Scientist: How does a small helical binder fit a surface where greasy and aromatic side chains lie among charged ones, covering the first kind without stranding the second away from water? The target is a pentatricopeptide repeat-containing protein from Triticeae, possibly a single domain of it.

The target sequence is: MERTVYLETSKKEEQKPDNWGNPRKINSGLAQDVFLTNSIIDMYSKYGLIDEVRLVFDRAEERDEASWNLLLSAYVRMGWPEVAVHVLVWMHRSGVKLDSFALGGILKACSELQGSEDVRRMLHGCVVKVGLDLDMFVGSAMVDMYAKNGGLEEAIKVFDCIPNQNAVVYGAMIAGFARLGNDPCPEAL

The starting minibinder is: MEELKKRHKELMERLMELYPEFHRIFRNPKSTSEDKYEIEQKLYSVYDQLDEVEEQMREVERQ

Colleague: The binder meets this mostly helical site with two helices of its own. All structures and effects here come from computation, not from experiment.

Scientist: Each round is compared with the best design so far, the reference. What do R27L and E40F do to the starting binder?

Colleague: Their predicted effect is negative. In the reference, binder R27 forms a salt bridge with target D51 and lies against target W80, while binder E40 hydrogen-bonds to target H86. Neither replacement can make those polar interactions, but the variant cannot be placed reliably, and neither substitution can be blamed alone.

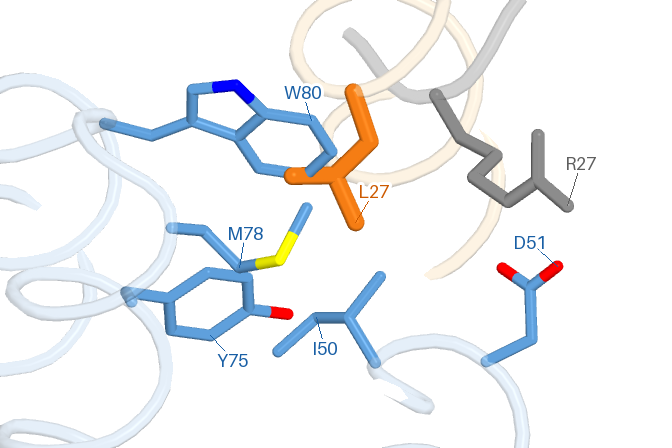
R27L overlaid on the reference pose near target D51 and W80, with the old side chain gray, the new one orange and target residues blue. Only one of the repeated predictions is pictured each time, with dashes for its possible hydrogen bonds; some don't hold up in repeat predictions, and the text doesn't count them.

Scientist: What about E54M, in the binder's second helix?

Colleague: Predicted affinity is lower, so the reference stands. Binder E54 pairs with the positive charge of target R93. The variant's position is uncertain, but methionine is neutral, so losing that salt bridge is the likely cost.

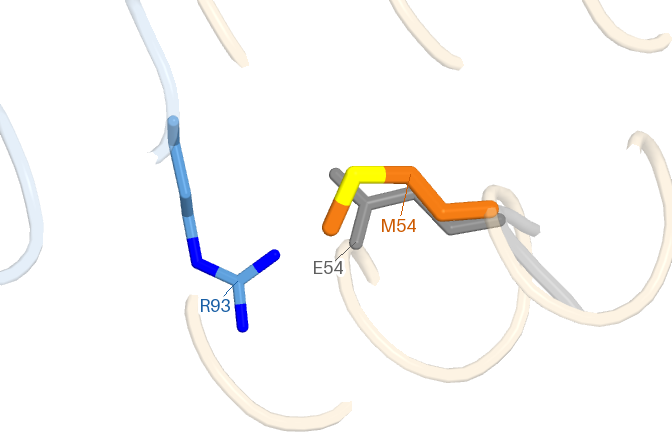
E54M overlaid on the reference pose beside target R93.

Scientist: And R27A, in the first helix?

Colleague: It is predicted to strengthen binding, and becomes the reference. Alanine only grazes target D51 and W80, giving up the salt bridge, and binder Y19 loses its hydrogen bonds to the backbone of target H86 and W90. These contacts do not explain the gain, but they show that a modelled salt bridge can be dispensable.

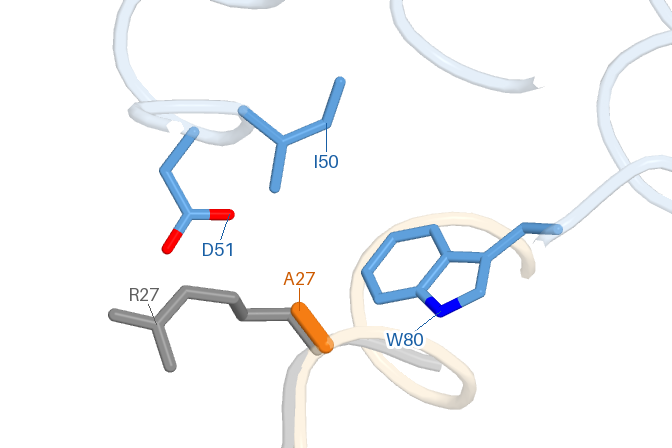
R27A near target I50, D51 and W80.

Scientist: How does H23N fare?

Colleague: Predicted affinity is far lower. Binder H23 nestles against target I50, R54 and Y75 and hydrogen-bonds to target D51 and Y75. No dependable arrangement emerges with asparagine, which is also polar but probably cannot fill the space as the ring does.

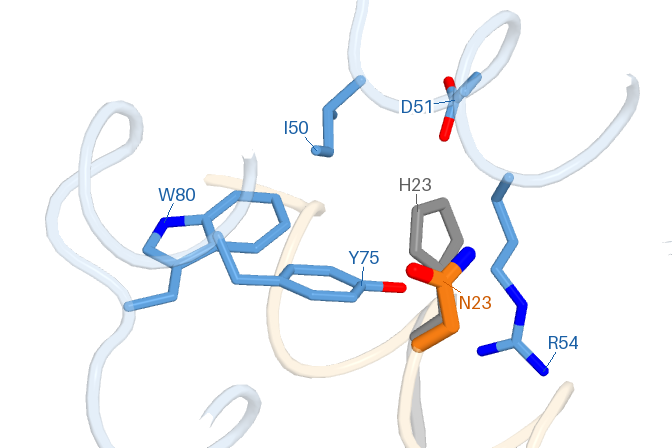
H23N overlaid on the reference pose among target I50, D51, R54 and Y75.

Scientist: What happens with H23Y and Q41R?

Colleague: The predicted effect is strongly negative, and the binding geometry is unresolved. Binder Q41 has no persistent target contact in the reference, so suspicion falls on the tyrosine, which may be too long for histidine's niche. This round does not separate the two, however.

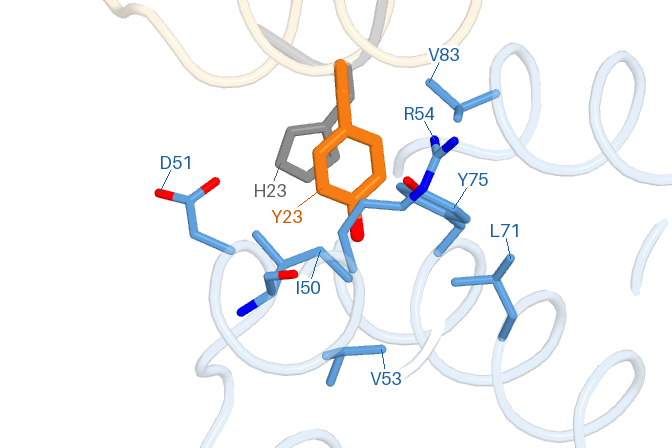
H23Y overlaid on the reference pose near target I50, D51, R54 and Y75.

Scientist: What does Y19A do?

Colleague: It is predicted to weaken binding greatly. Binder Y19 rests against the rings of target H86 and W90. The variant has no trustworthy placement, but a methyl group presumably cannot replace that broad aromatic contact.

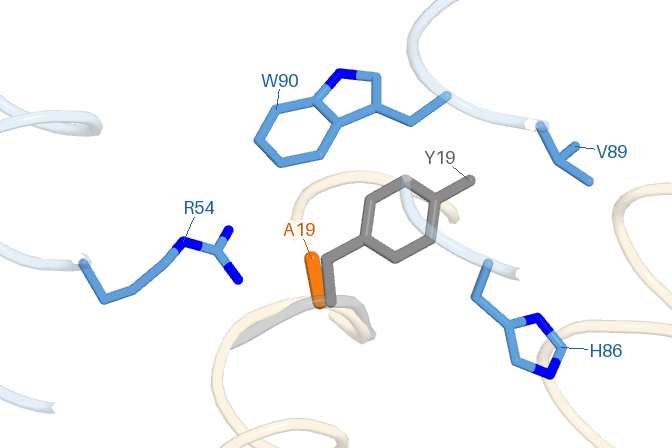
Y19A overlaid on the reference pose near target H86 and W90.

Scientist: And H23L together with L43Y?

Colleague: Predicted affinity is much lower, so the reference still carries only R27A. Leucine cannot make the hydrogen bonds of binder H23 to target D51 and Y75, and tyrosine might crowd target H86, which binder L43 touches. Both explanations are inferences, as the complex is not modelled with confidence.

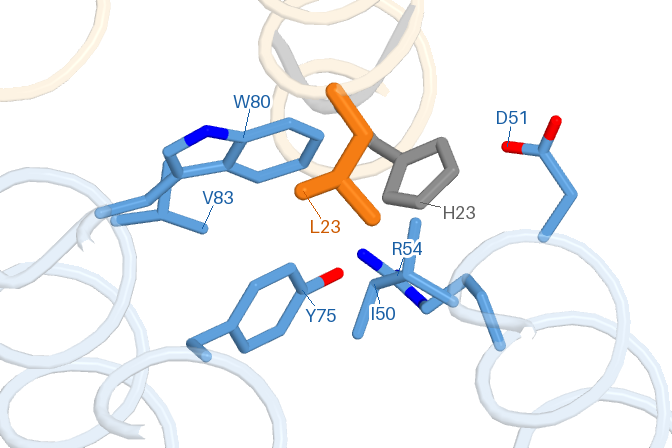
H23L overlaid on the reference pose among target I50, D51, R54 and Y75.

Scientist: What comes of F26Y with Y44M?

Colleague: The predicted effect is positive, and both are carried forward. Binder Y26 keeps phenylalanine's contacts with target W80, E82 and V83. At binder position 44, tyrosine meets target H86 and M122, whereas methionine meets target D118 and M122. A flexible chain may fit better there, or the hydroxyl of Y26 may suit its partly polar surroundings.

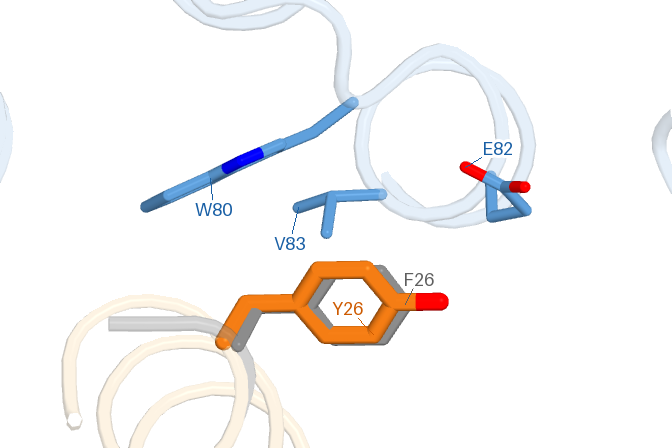
F26Y beside target W80, E82 and V83.

Scientist: How about F22S with H23N?

Colleague: Together they are predicted to weaken binding sharply. Binder F22 covers target E82, V83 and H86, while serine merely brushes V83. Binder N23 keeps the hydrogen bonds to target D51 and Y75 but loses target I50, and closer contact between binder A27 and target W80 does not compensate. Hydrogen bonds seem insufficient without the surrounding packing.

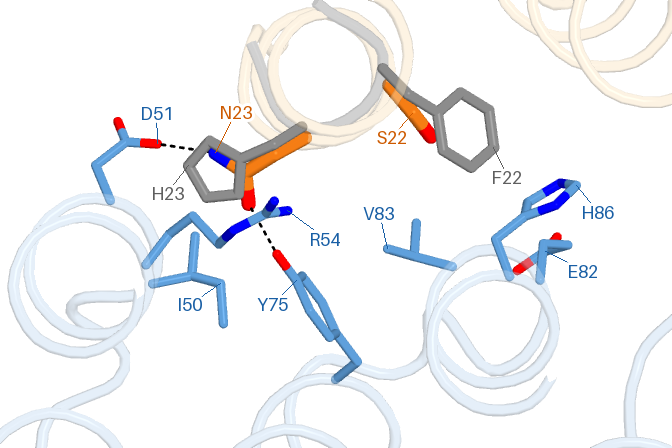
F22S and H23N with target I50, D51, Y75, V83 and H86.

Scientist: What is the effect of L15D?

Colleague: Predicted affinity is lower, so leucine stays. Both side chains only skim target R93, and binder Y19 even gains a hydrogen bond to the backbone of target H86. The contacts leave this unexplained, although aspartate's poor helix-forming tendency may matter.

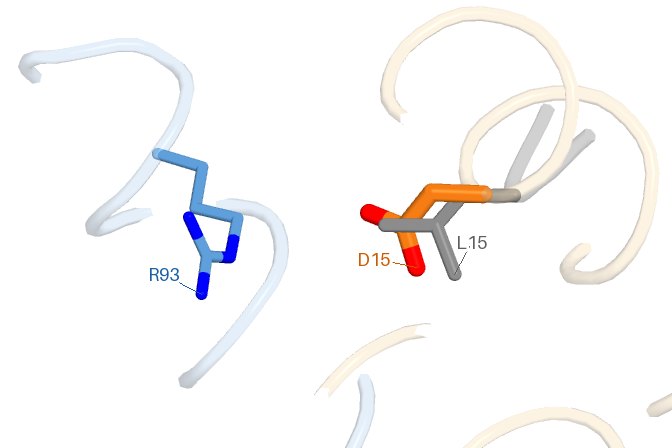
L15D near target R93.

Scientist: And D51W, at the binder's own position 51?

Colleague: Its predicted effect is negative. Binder D51 forms a salt bridge with target R93, which tryptophan hardly reaches. As with binder E54, a negative charge appears to suit this arginine better than hydrophobic bulk.

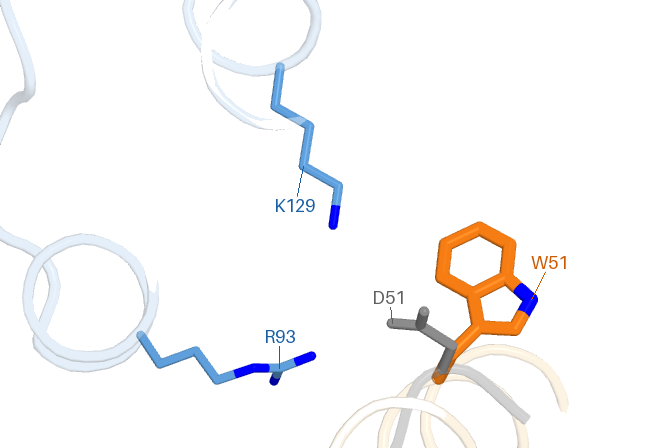
Binder D51W near target R93 and K129.

Scientist: What does F22I give?

Colleague: Higher predicted affinity, and a new reference. Isoleucine keeps target V83 and H86 but drops phenylalanine's contact with target E82, while binder E40 loses its close contact with H86. Perhaps a compact hydrophobic group covers the valine without shielding the nearby glutamate from water.

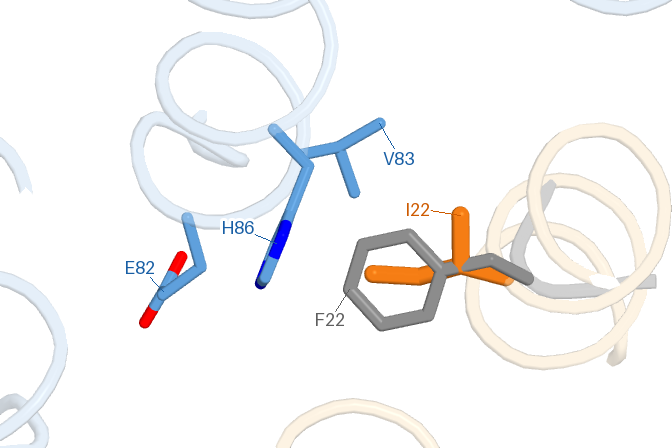
F22I beside target E82, V83 and H86.

Scientist: What about P20E and E40S?

Colleague: The pair is predicted to strengthen binding, and both are kept. Binder E40 has only marginal contact with target E82, H86 and V119, whereas serine hydrogen-bonds to H86 and may ease repulsion from E82. Binder position 20 just grazes target R54 either way, but removing proline could steady the first helix. The credit cannot be divided.

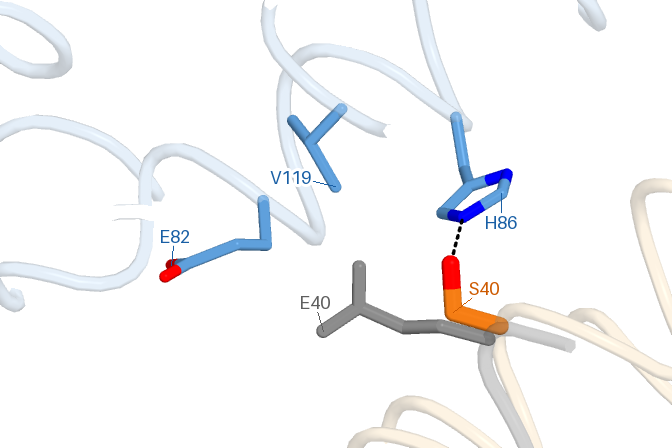
E40S near target E82, H86 and V119.

Scientist: How do L15W and A27L fare?

Colleague: Predicted affinity is lower, and neither is kept. Glancing contacts become fuller ones, with binder W15 against target W90 and R93, and binder L27 against target W80. Yet binder Y19 trades target H86 for R54 and V87, and loses the hydrogen bond it makes in this reference to the backbone of target W90. Added bulk may disturb a more valuable fit.

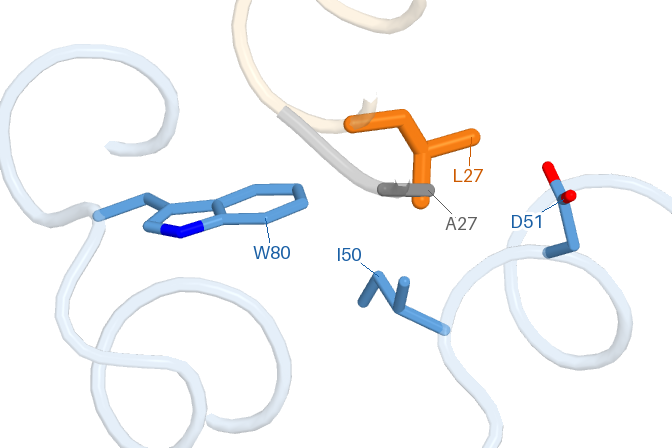
A27L near target I50, D51 and W80.

Scientist: And Y26K?

Colleague: The predicted effect is large and negative. Binder Y26 lies against target W80 and V83. Where the lysine variant sits is unclear, but a charged, flexible chain is probably a poor substitute for a ring on this hydrophobic patch.

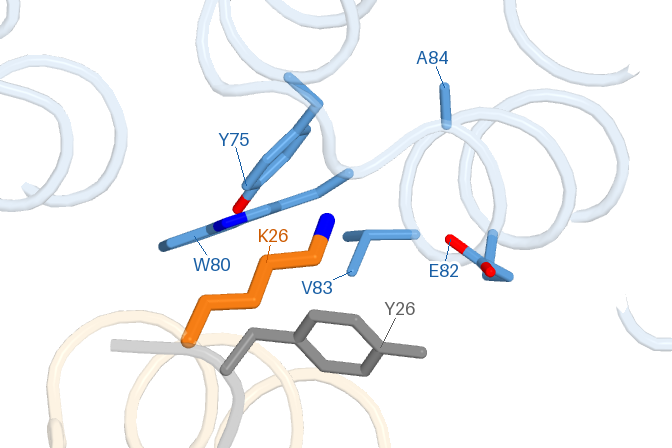
Y26K overlaid on the reference pose near target W80, E82 and V83.

Scientist: Which design is best overall?

Colleague: The one carrying P20E, F22I, F26Y, R27A, E40S and Y44M. Its predicted affinity is far higher than that of the starting binder, and its interface is modelled with confidence.

Its sequence is: MEELKKRHKELMERLMELYEEIHRIYANPKSTSEDKYEISQKLMSVYDQLDEVEEQMREVERQ

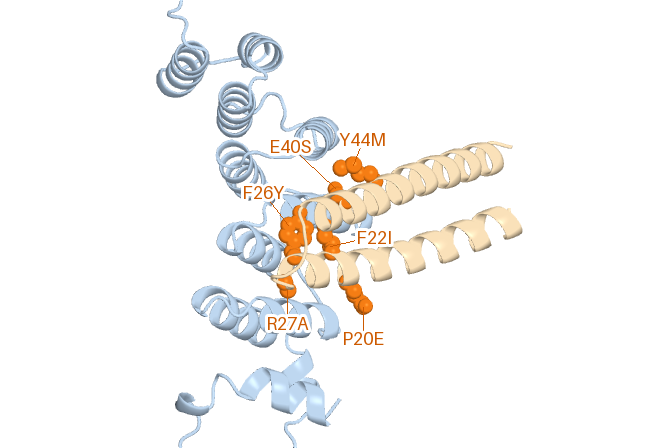
The whole final complex, with the target pale blue, the binder pale orange and side chains that differ from the start as orange spheres.

Scientist: So what does this target want from a binder?

Colleague: On the binder's first helix, the predictions favor histidine at 23, combining a fit against target I50, R54 and Y75 with hydrogen bonds to target D51 and Y75. They favor aromatic rings at binder 19, against target H86 and W90, and at binder 26, against target W80 and V83. Isoleucine suits binder 22, and alanine suits 27.

On the second helix, they favor acids at binder 51 and 54 for target R93. Binder M44 against target D118 and M122, and binder S40 bonded to target H86, also belong to the best design, though each arrives with another substitution. Binder M16, Y47 and L50 contact the target too, but are never varied.

The predictions argue most strongly against replacing binder H23 or stripping the rings from binder 19 and 26. They also disfavor hydrophobic replacements for the acids facing target R93, aspartate at binder 15, and added bulk at binder 15 and 27 together, even though it creates new contacts.